Editing a nanobody against a ParE toxin

The target is the ParE toxin of the type II toxin-antitoxin system parDE from unclassified Candidatus Kentron.

Target sequence: MKESRVRLSEKTDESLYEIHDYLTLSGSNVDLASAFVAGLGNYMEKALSFFPGRFPLYKGNIRRAVYPKNTNYLICFEINEDSAEVFVLDVVNARRYTRYKDLM

Starting nanobody, numbered sequentially along the chain: EVQLVESGGGVVQPGRSLRLSCAASGFYIAFASMHWVRQAPGKGLEWIGNINFDGTTNYNPSLKSLVTISRDDSTNTLYLQMNSLRAEDTAIYYCARNKYLFDPEPDFGYLESWGKGTLVTVSS

Predicted structure:
Amino acid sequence: MKESRVRLSEKTDESLYEIHDYLTLSGSNVDLASAFVAGLGNYMEKALSFFPGRFPLYKGNIRRAVYPKNTNYLICFEINEDSAEVFVLDVVNARRYTRYKDLM
Amino acid sequence: EVQLVESGGGVVQPGRSLRLSCAASGFYIAFASMHWVRQAPGKGLEWIGNINFDGTTNYNPSLKSLVTISRDDSTNTLYLQMNSLRAEDTAIYYCARNKYLFDPEPDFGYLESWGKGTLVTVSS
């Protein structure tokens, strides 16, 4: 009973690169940084493909899902009901807060 | 900018093995469903297989015993291993990114970013 297909914006692609670089530079080895980023991808697919409307609206039609394995990371997305599609707009670390303004 | 560059093609004798590479930039291949597709001269596109973001792979049933798709996340590179090559494996081989994070089956309309291809010629 899969409901929605998940795709990533170009901004999300850039943000995931930045997260990986940040984790690598902050003392994680490349393998651990890659595993963390892979965990985000897995969560986005599993959590957002089924009933993505359960996540609360944040602003306009943008919703936020909190990544449960590290709650500093927020997944910002919108739902296209007509195409049964979830469009991930960005993934941000709330402690680096600059990404909130970019989502506005 | 998303870019895909295939390499490793060339002339190879029947029965040999060959590994093709696809270097990705502008995105992490670990956040994509990546596909290999080939086109023999004068033929249509033939889907070879994919690797999804979670590492699961799917293959064209007619090629399943002959090919293996893998990736190296640290170098952001997709691979196609081909064994026991035959003359009918002569083709241009393309890698492509699916617009969706997960896709277990081919839909060429979902493949939005393509490499330029690498030619493999199997001849004695």

Every structure and binding outcome here is a prediction, with no measurement behind it.

Round 1 combines Tyr28Arg, Leu101Lys and Phe102Met, and the variant behaves as a severely compromised binder in the prediction. In the starting design, our first template, Tyr28 in CDR1 lies against target His20 and Val37. In CDR3, Leu101 rests on target Val6 and Glu45, while Phe102 only grazes that glutamate. The variant cannot be placed reliably, so its contacts are unknown. Putting charges into packed positions is a plausible cause, though the edits cannot be separated.

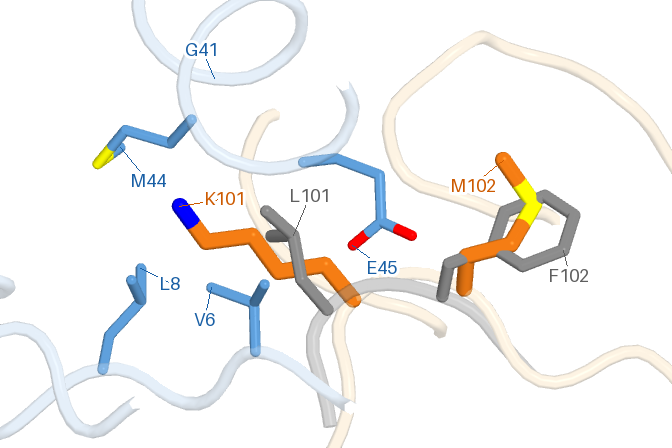
Leu101Lys and Phe102Met laid onto the template's pose near target Val6, Leu8 and Glu45, with old side chains gray, new ones orange and target residues blue. Throughout, dashed lines are the polar contacts of just the one model drawn; some don't hold up in repeat predictions, and the text doesn't count them.

Round 2 tries Tyr28Asp, Phe31Met and Tyr100Trp. According to the prediction, this variant binds far worse than the template. Phe31 in CDR1 normally covers a hydrophobic target patch that includes Leu8, Leu16, Val37 and Met44. Tyr100 in CDR3 lies along target Arg5 and Arg7 and hydrogen bonds to Glu85. No trustworthy pose emerges, and any of these aromatic replacements could be responsible.

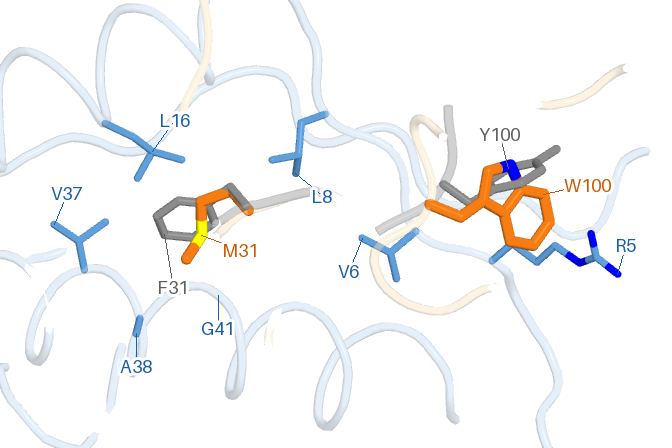
Tyr100Trp and Phe31Met laid onto the template's pose near target Arg5, Leu8, Leu16 and Val37.

Round 3 is Lys99Met, and the modelled interaction loses a great deal of strength against the template. This CDR3 lysine only brushes target Val6, Arg7, Leu8 and Glu85, so its contacts do not explain why the variant has no settled pose. Methionine is similarly long but neutral, which suggests that the charge matters, perhaps near target Glu85.

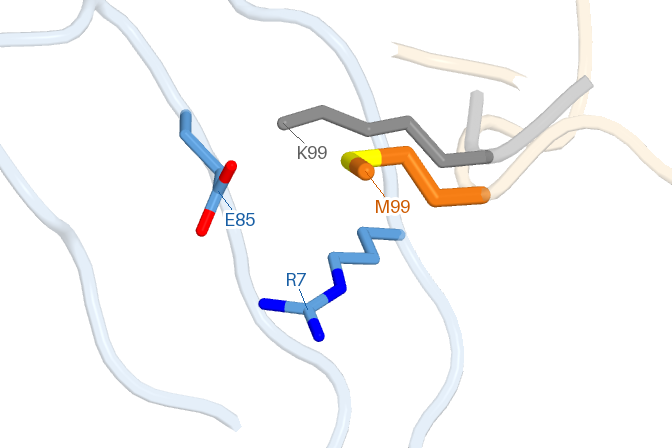
Lys99Met beside target Arg7 and Glu85.

Round 4 brings Phe53His in CDR2. Think of it as a roughly neutral edit for predicted binding. Phenylalanine sits against Gly41, Asn42 and Glu45 on a target helix. Histidine keeps the last two, and binder Phe31 loses touch with target Leu8. This partly polar surface seems to accept either ring. The template keeps Phe53.

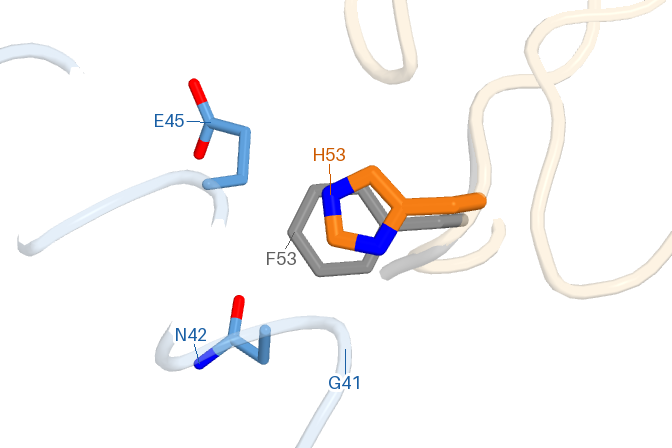
Phe53His beside target Gly41, Asn42 and Glu45.

Round 5, Phe31Leu: a better predicted binder, and the new template. Leucine holds on to target Leu16, Val37 and Gly41 but gives up Leu8, Leu40 and Met44, while binder Leu101 comes away from target Glu45. A smaller footprint does not explain a gain. Possibly the smaller side chain, still hydrophobic, lets CDR1 settle against the helices with less strain.

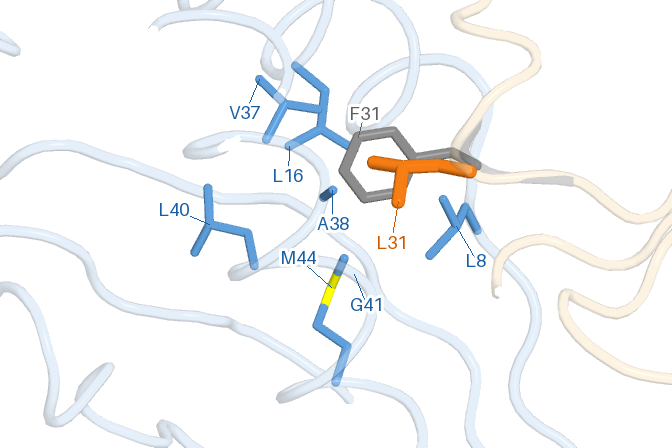
Phe31Leu among target Leu8, Leu16, Val37, Gly41 and Met44.

Round 6 tests Phe102Lys, which behaves as a binder about equivalent to the template in the prediction. The phenylalanine only skims target Glu45, and the lysine finds no lasting contact, even with that opposite charge nearby. There seems to be little to lose here, and the edit is not carried forward.

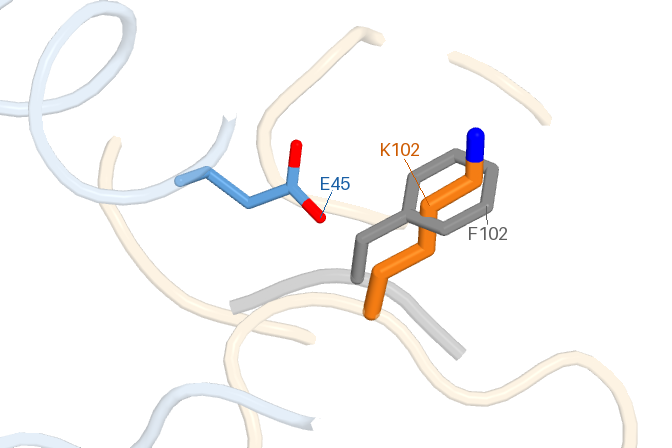
Phe102Lys near target Glu45.

Round 7 is Tyr100Ser. According to the prediction, it binds far worse than the template and has no dependable pose. Tyrosine offers a flat ring to target Arg5 and Arg7 and a hydroxyl to target Glu85. Serine has a hydroxyl too, but is probably too short to reach the glutamate or cover the arginines.

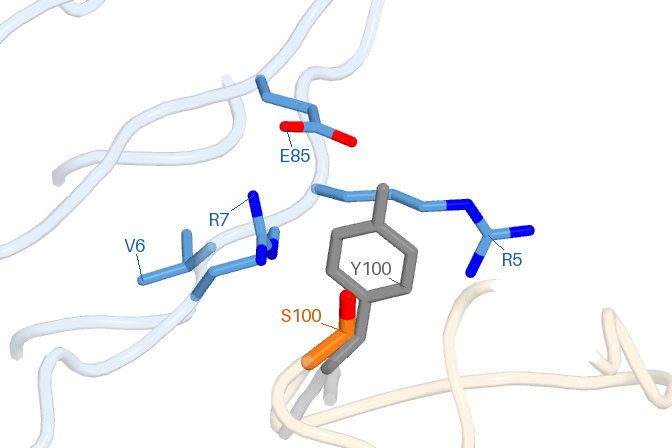
Tyr100Ser beside target Arg5, Arg7 and Glu85.

Round 8 joins Tyr100Ser with Tyr28Phe and Tyr110Asp, and the modelled interaction keeps about the strength of the template, which stays in place. Phe28 gives up hydrogen bonds to target His20 and Ser34 but lies against Leu16, Tyr17, His20 and Val37. Ser100 touches only target Arg5, and Asp110 in CDR3 forms a salt bridge with that arginine where tyrosine had rested on it. Binder Lys99 gains packing with target Arg7, while binder Leu101 loses its packing with target Val6.

Since Tyr100Ser alone is so damaging, one or both companions evidently compensate. The salt bridge is an appealing explanation, but neither companion is tested alone.

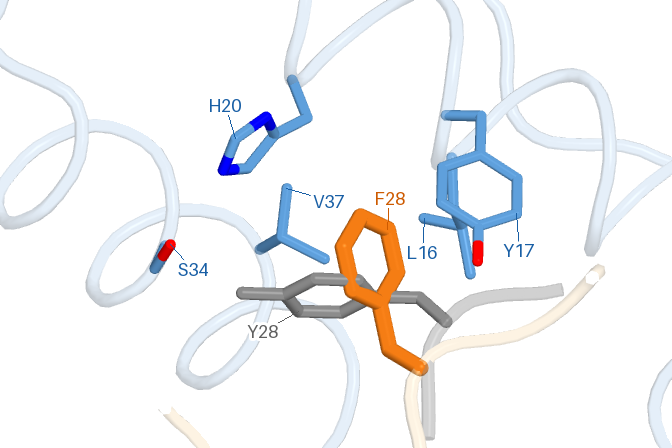
Tyr28Phe among target Leu16, Tyr17, His20, Ser34 and Val37.

Round 9 makes Phe27Met in CDR1. Think of it as a downgrade to predicted binding. Both side chains lean on target Asp13, and binder Leu101 even regains target Glu45, so the contacts leave the loss unexplained. The rigid ring may support the loop better than a flexible methionine does.

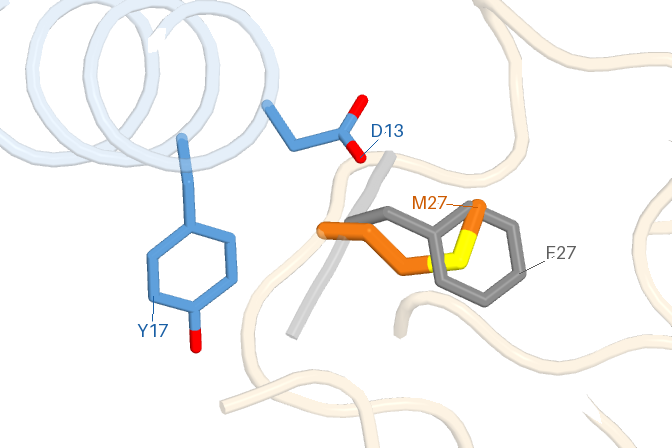
Phe27Met near target Asp13 and Tyr17.

Round 10, Lys99Tyr with Phe102Lys and Gly109Ser, all in CDR3: a far worse predicted binder, with no reliable placement. In the template, Lys99 and Phe102 make only glancing contact and Gly109 has no steady partner. Phe102Lys is neutral alone and replacing Lys99 is costly in round 3, so suspicion falls on Lys99Tyr, without proof.

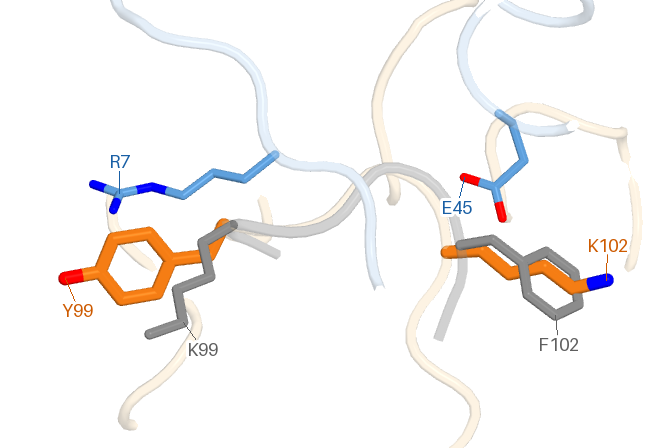
Lys99Tyr and Phe102Lys near target Arg7 and Glu45.

Round 11 tries Lys99Ala, which behaves as a badly compromised binder in the prediction. Again the lysine is only at the fringe of target Val6, Arg7 and Leu8, yet the pose becomes uncertain without it. With both a long and a short neutral replacement failing, the likely requirement is the charged amine, whether for attraction to the target or for organizing CDR3.

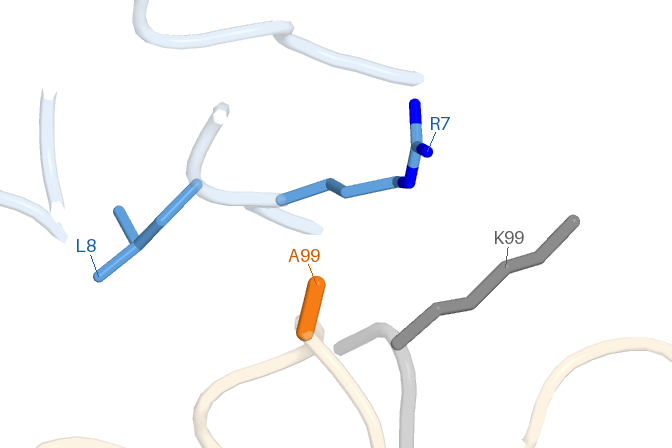
Lys99Ala near target Arg7 and Leu8.

Round 12 is Phe27Val. According to the prediction, it binds worse than the template. Valine still meets target Asp13, but binder Leu101 trades its packing against target Val6 and Leu8 for Glu45. As with methionine, the local contact survives while a distant one shifts, suggesting that the ring helps set how the nanobody sits.

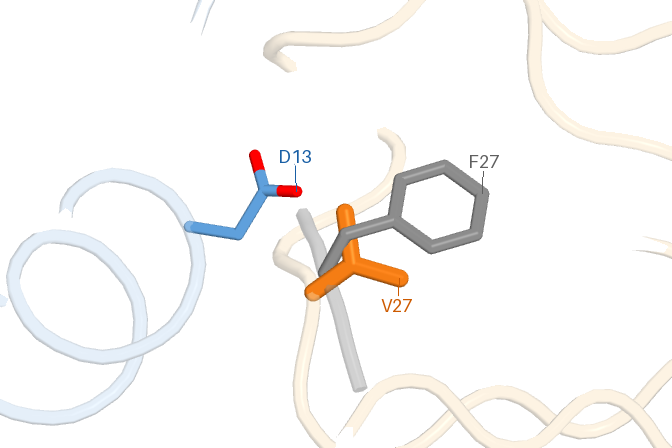
Phe27Val beside target Asp13.

Round 13 tests Leu101Lys alone, and the modelled interaction loses much of the template's strength. Leu101 forms a backbone-to-backbone hydrogen bond with target Val6 and nestles against Val6 and Leu8 on that strand. Lysine could make the same backbone bond, so the lack of a credible pose probably reflects the cost of burying a charge. This edit could be enough to account for round 1.

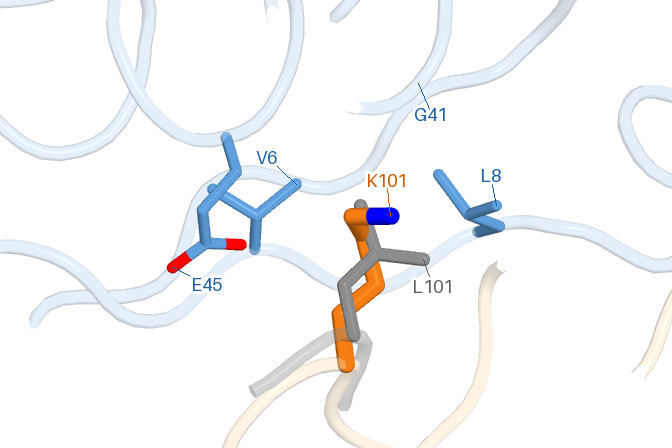
Leu101Lys among target Val6, Leu8, Gly41 and Glu45.

Round 14 combines Asn98Ser, Phe102Tyr and Gly109Ser in CDR3. Think of the set as an upgrade to predicted binding, and all three enter the template. Positions 98 and 109 have no stable target contact before or after. Tyr102 grazes target Arg5 as well as Glu45, and binder Leu101 exchanges target Leu8 for Glu45. These small shifts may reflect a better loop shape, but no single edit can take the credit.

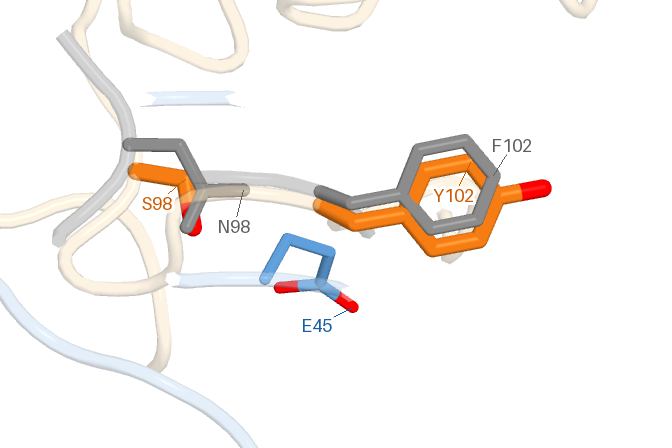
Phe102Tyr and Asn98Ser with target Glu45.

Round 15, Leu31Tyr with Pro104Glu and Tyr110Trp: a far worse predicted binder whose pose is unresolved. In the template, Leu31 touches target Val37, Tyr110 rests on target Arg5, and Pro104 in CDR3 has no lasting contact. A larger, more polar residue at 31 could crowd the hydrophobic patch, but losing proline's rigidity or adding tryptophan's bulk could also be to blame.

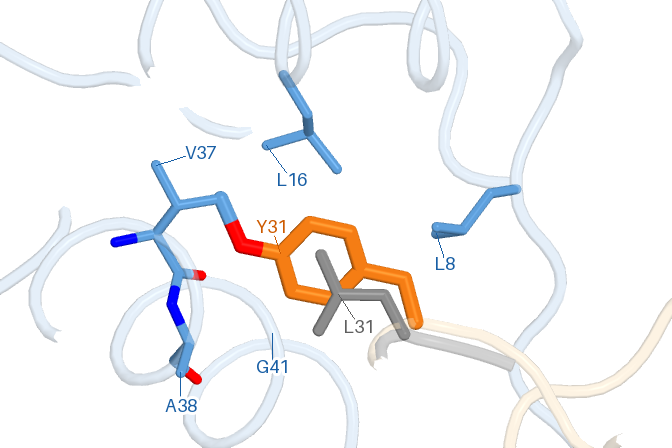
Leu31Tyr among target Leu8, Leu16, Val37 and Gly41.

Round 16 repeats Tyr100Ser on the updated template, and in the prediction it behaves as a severely compromised binder. The ring that spans target Arg5 and Arg7 and bonds to Glu85 is gone, and no convincing pose remains. The round 14 edits evidently do not compensate as the round 8 companions do.

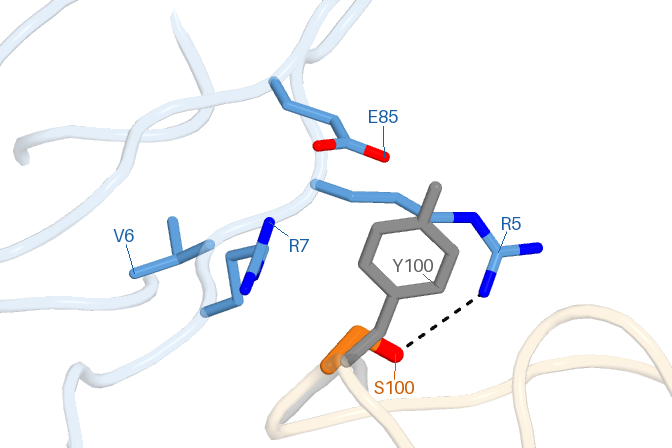
Tyr100Ser with target Arg5, Val6, Arg7 and Glu85.

Round 17 makes Ile29Phe in CDR1. The modelled interaction gains strength over the template, and the edit is kept. Isoleucine has no steady contact and phenylalanine only brushes target Tyr17, so the benefit is probably indirect. Binder Tyr28 picks up target Leu16, Leu31 picks up target Gly41, and Leu101 picks up target Met44. In exchange, binder Phe27 stops packing against target Asp13, and Tyr28 loses its hydrogen bond to target His20. The larger ring may reseat the loops toward nonpolar surface.

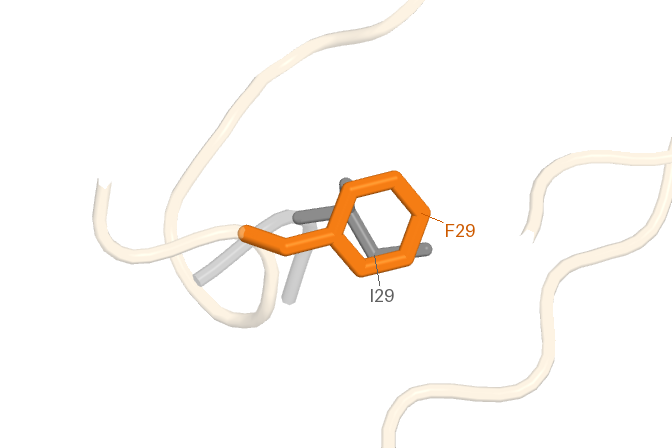
Ile29Phe, with no target residue close enough to be drawn.

Round 18 combines Tyr28Arg, Leu31Phe and Lys99Tyr. According to the prediction, the variant binds far worse than the template, and its position on the target is uncertain. It replaces the ring lying against target Leu16, Tyr17, His20 and Val37 with a charge, reverses round 5 beside target Gly41, and removes the sensitive lysine. Each could contribute.

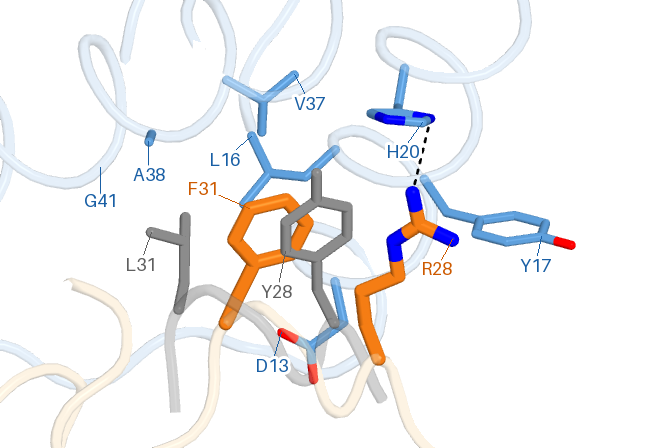
Tyr28Arg and Leu31Phe near target Leu16, Tyr17, His20, Val37 and Gly41.

The best design is the round 17 template, carrying Ile29Phe, Phe31Leu, Asn98Ser, Phe102Tyr and Gly109Ser. It has a confidently modelled interface and is predicted to bind far better than the start.

Final sequence: EVQLVESGGGVVQPGRSLRLSCAASGFYFALASMHWVRQAPGKGLEWIGNINFDGTTNYNPSLKSLVTISRDDSTNTLYLQMNSLRAEDTAIYYCARSKYLYDPEPDFSYLESWGKGTLVTVSS

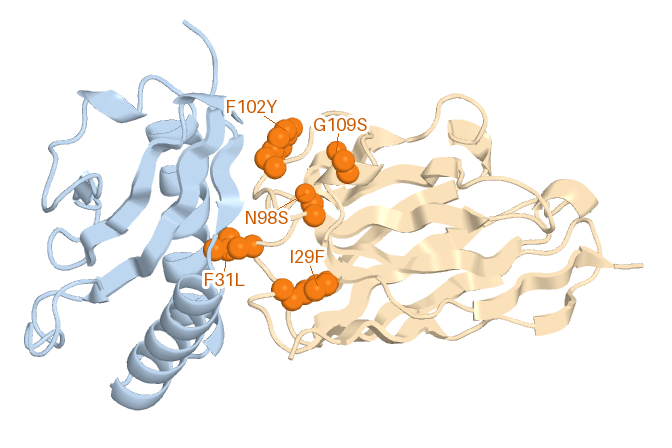
The final complex, with the target pale blue, the binder pale orange and side chains that differ from the start as orange spheres.

Against the target's helices, the predictions favor a hydrophobic CDR1: phenylalanine at 27 and 29, an aromatic ring at 28 facing target Leu16, Tyr17, His20 and Val37, and leucine over phenylalanine at 31. Binder position 53 accepts phenylalanine or histidine. Along the target's strands, they favor binder Leu101 paired with target Val6, binder Tyr100 across target Arg5, Arg7 and Glu85, and lysine at 99 despite its light contact. Binder Ser98, Tyr102 and Ser109 are favored as a set.

The final model also has salt bridges from binder Arg97 to target Asp13 and from binder Asp103 to target Arg5, neither tested by an edit. That target arginine also hydrogen bonds with binder Tyr110 and the backbone of Tyr102. The predictions argue against lysine at 101, neutral residues at 99, methionine or valine at 27, and serine at 100 without compensating edits. Charges at 28 also look unfavorable, though they appear only alongside other edits.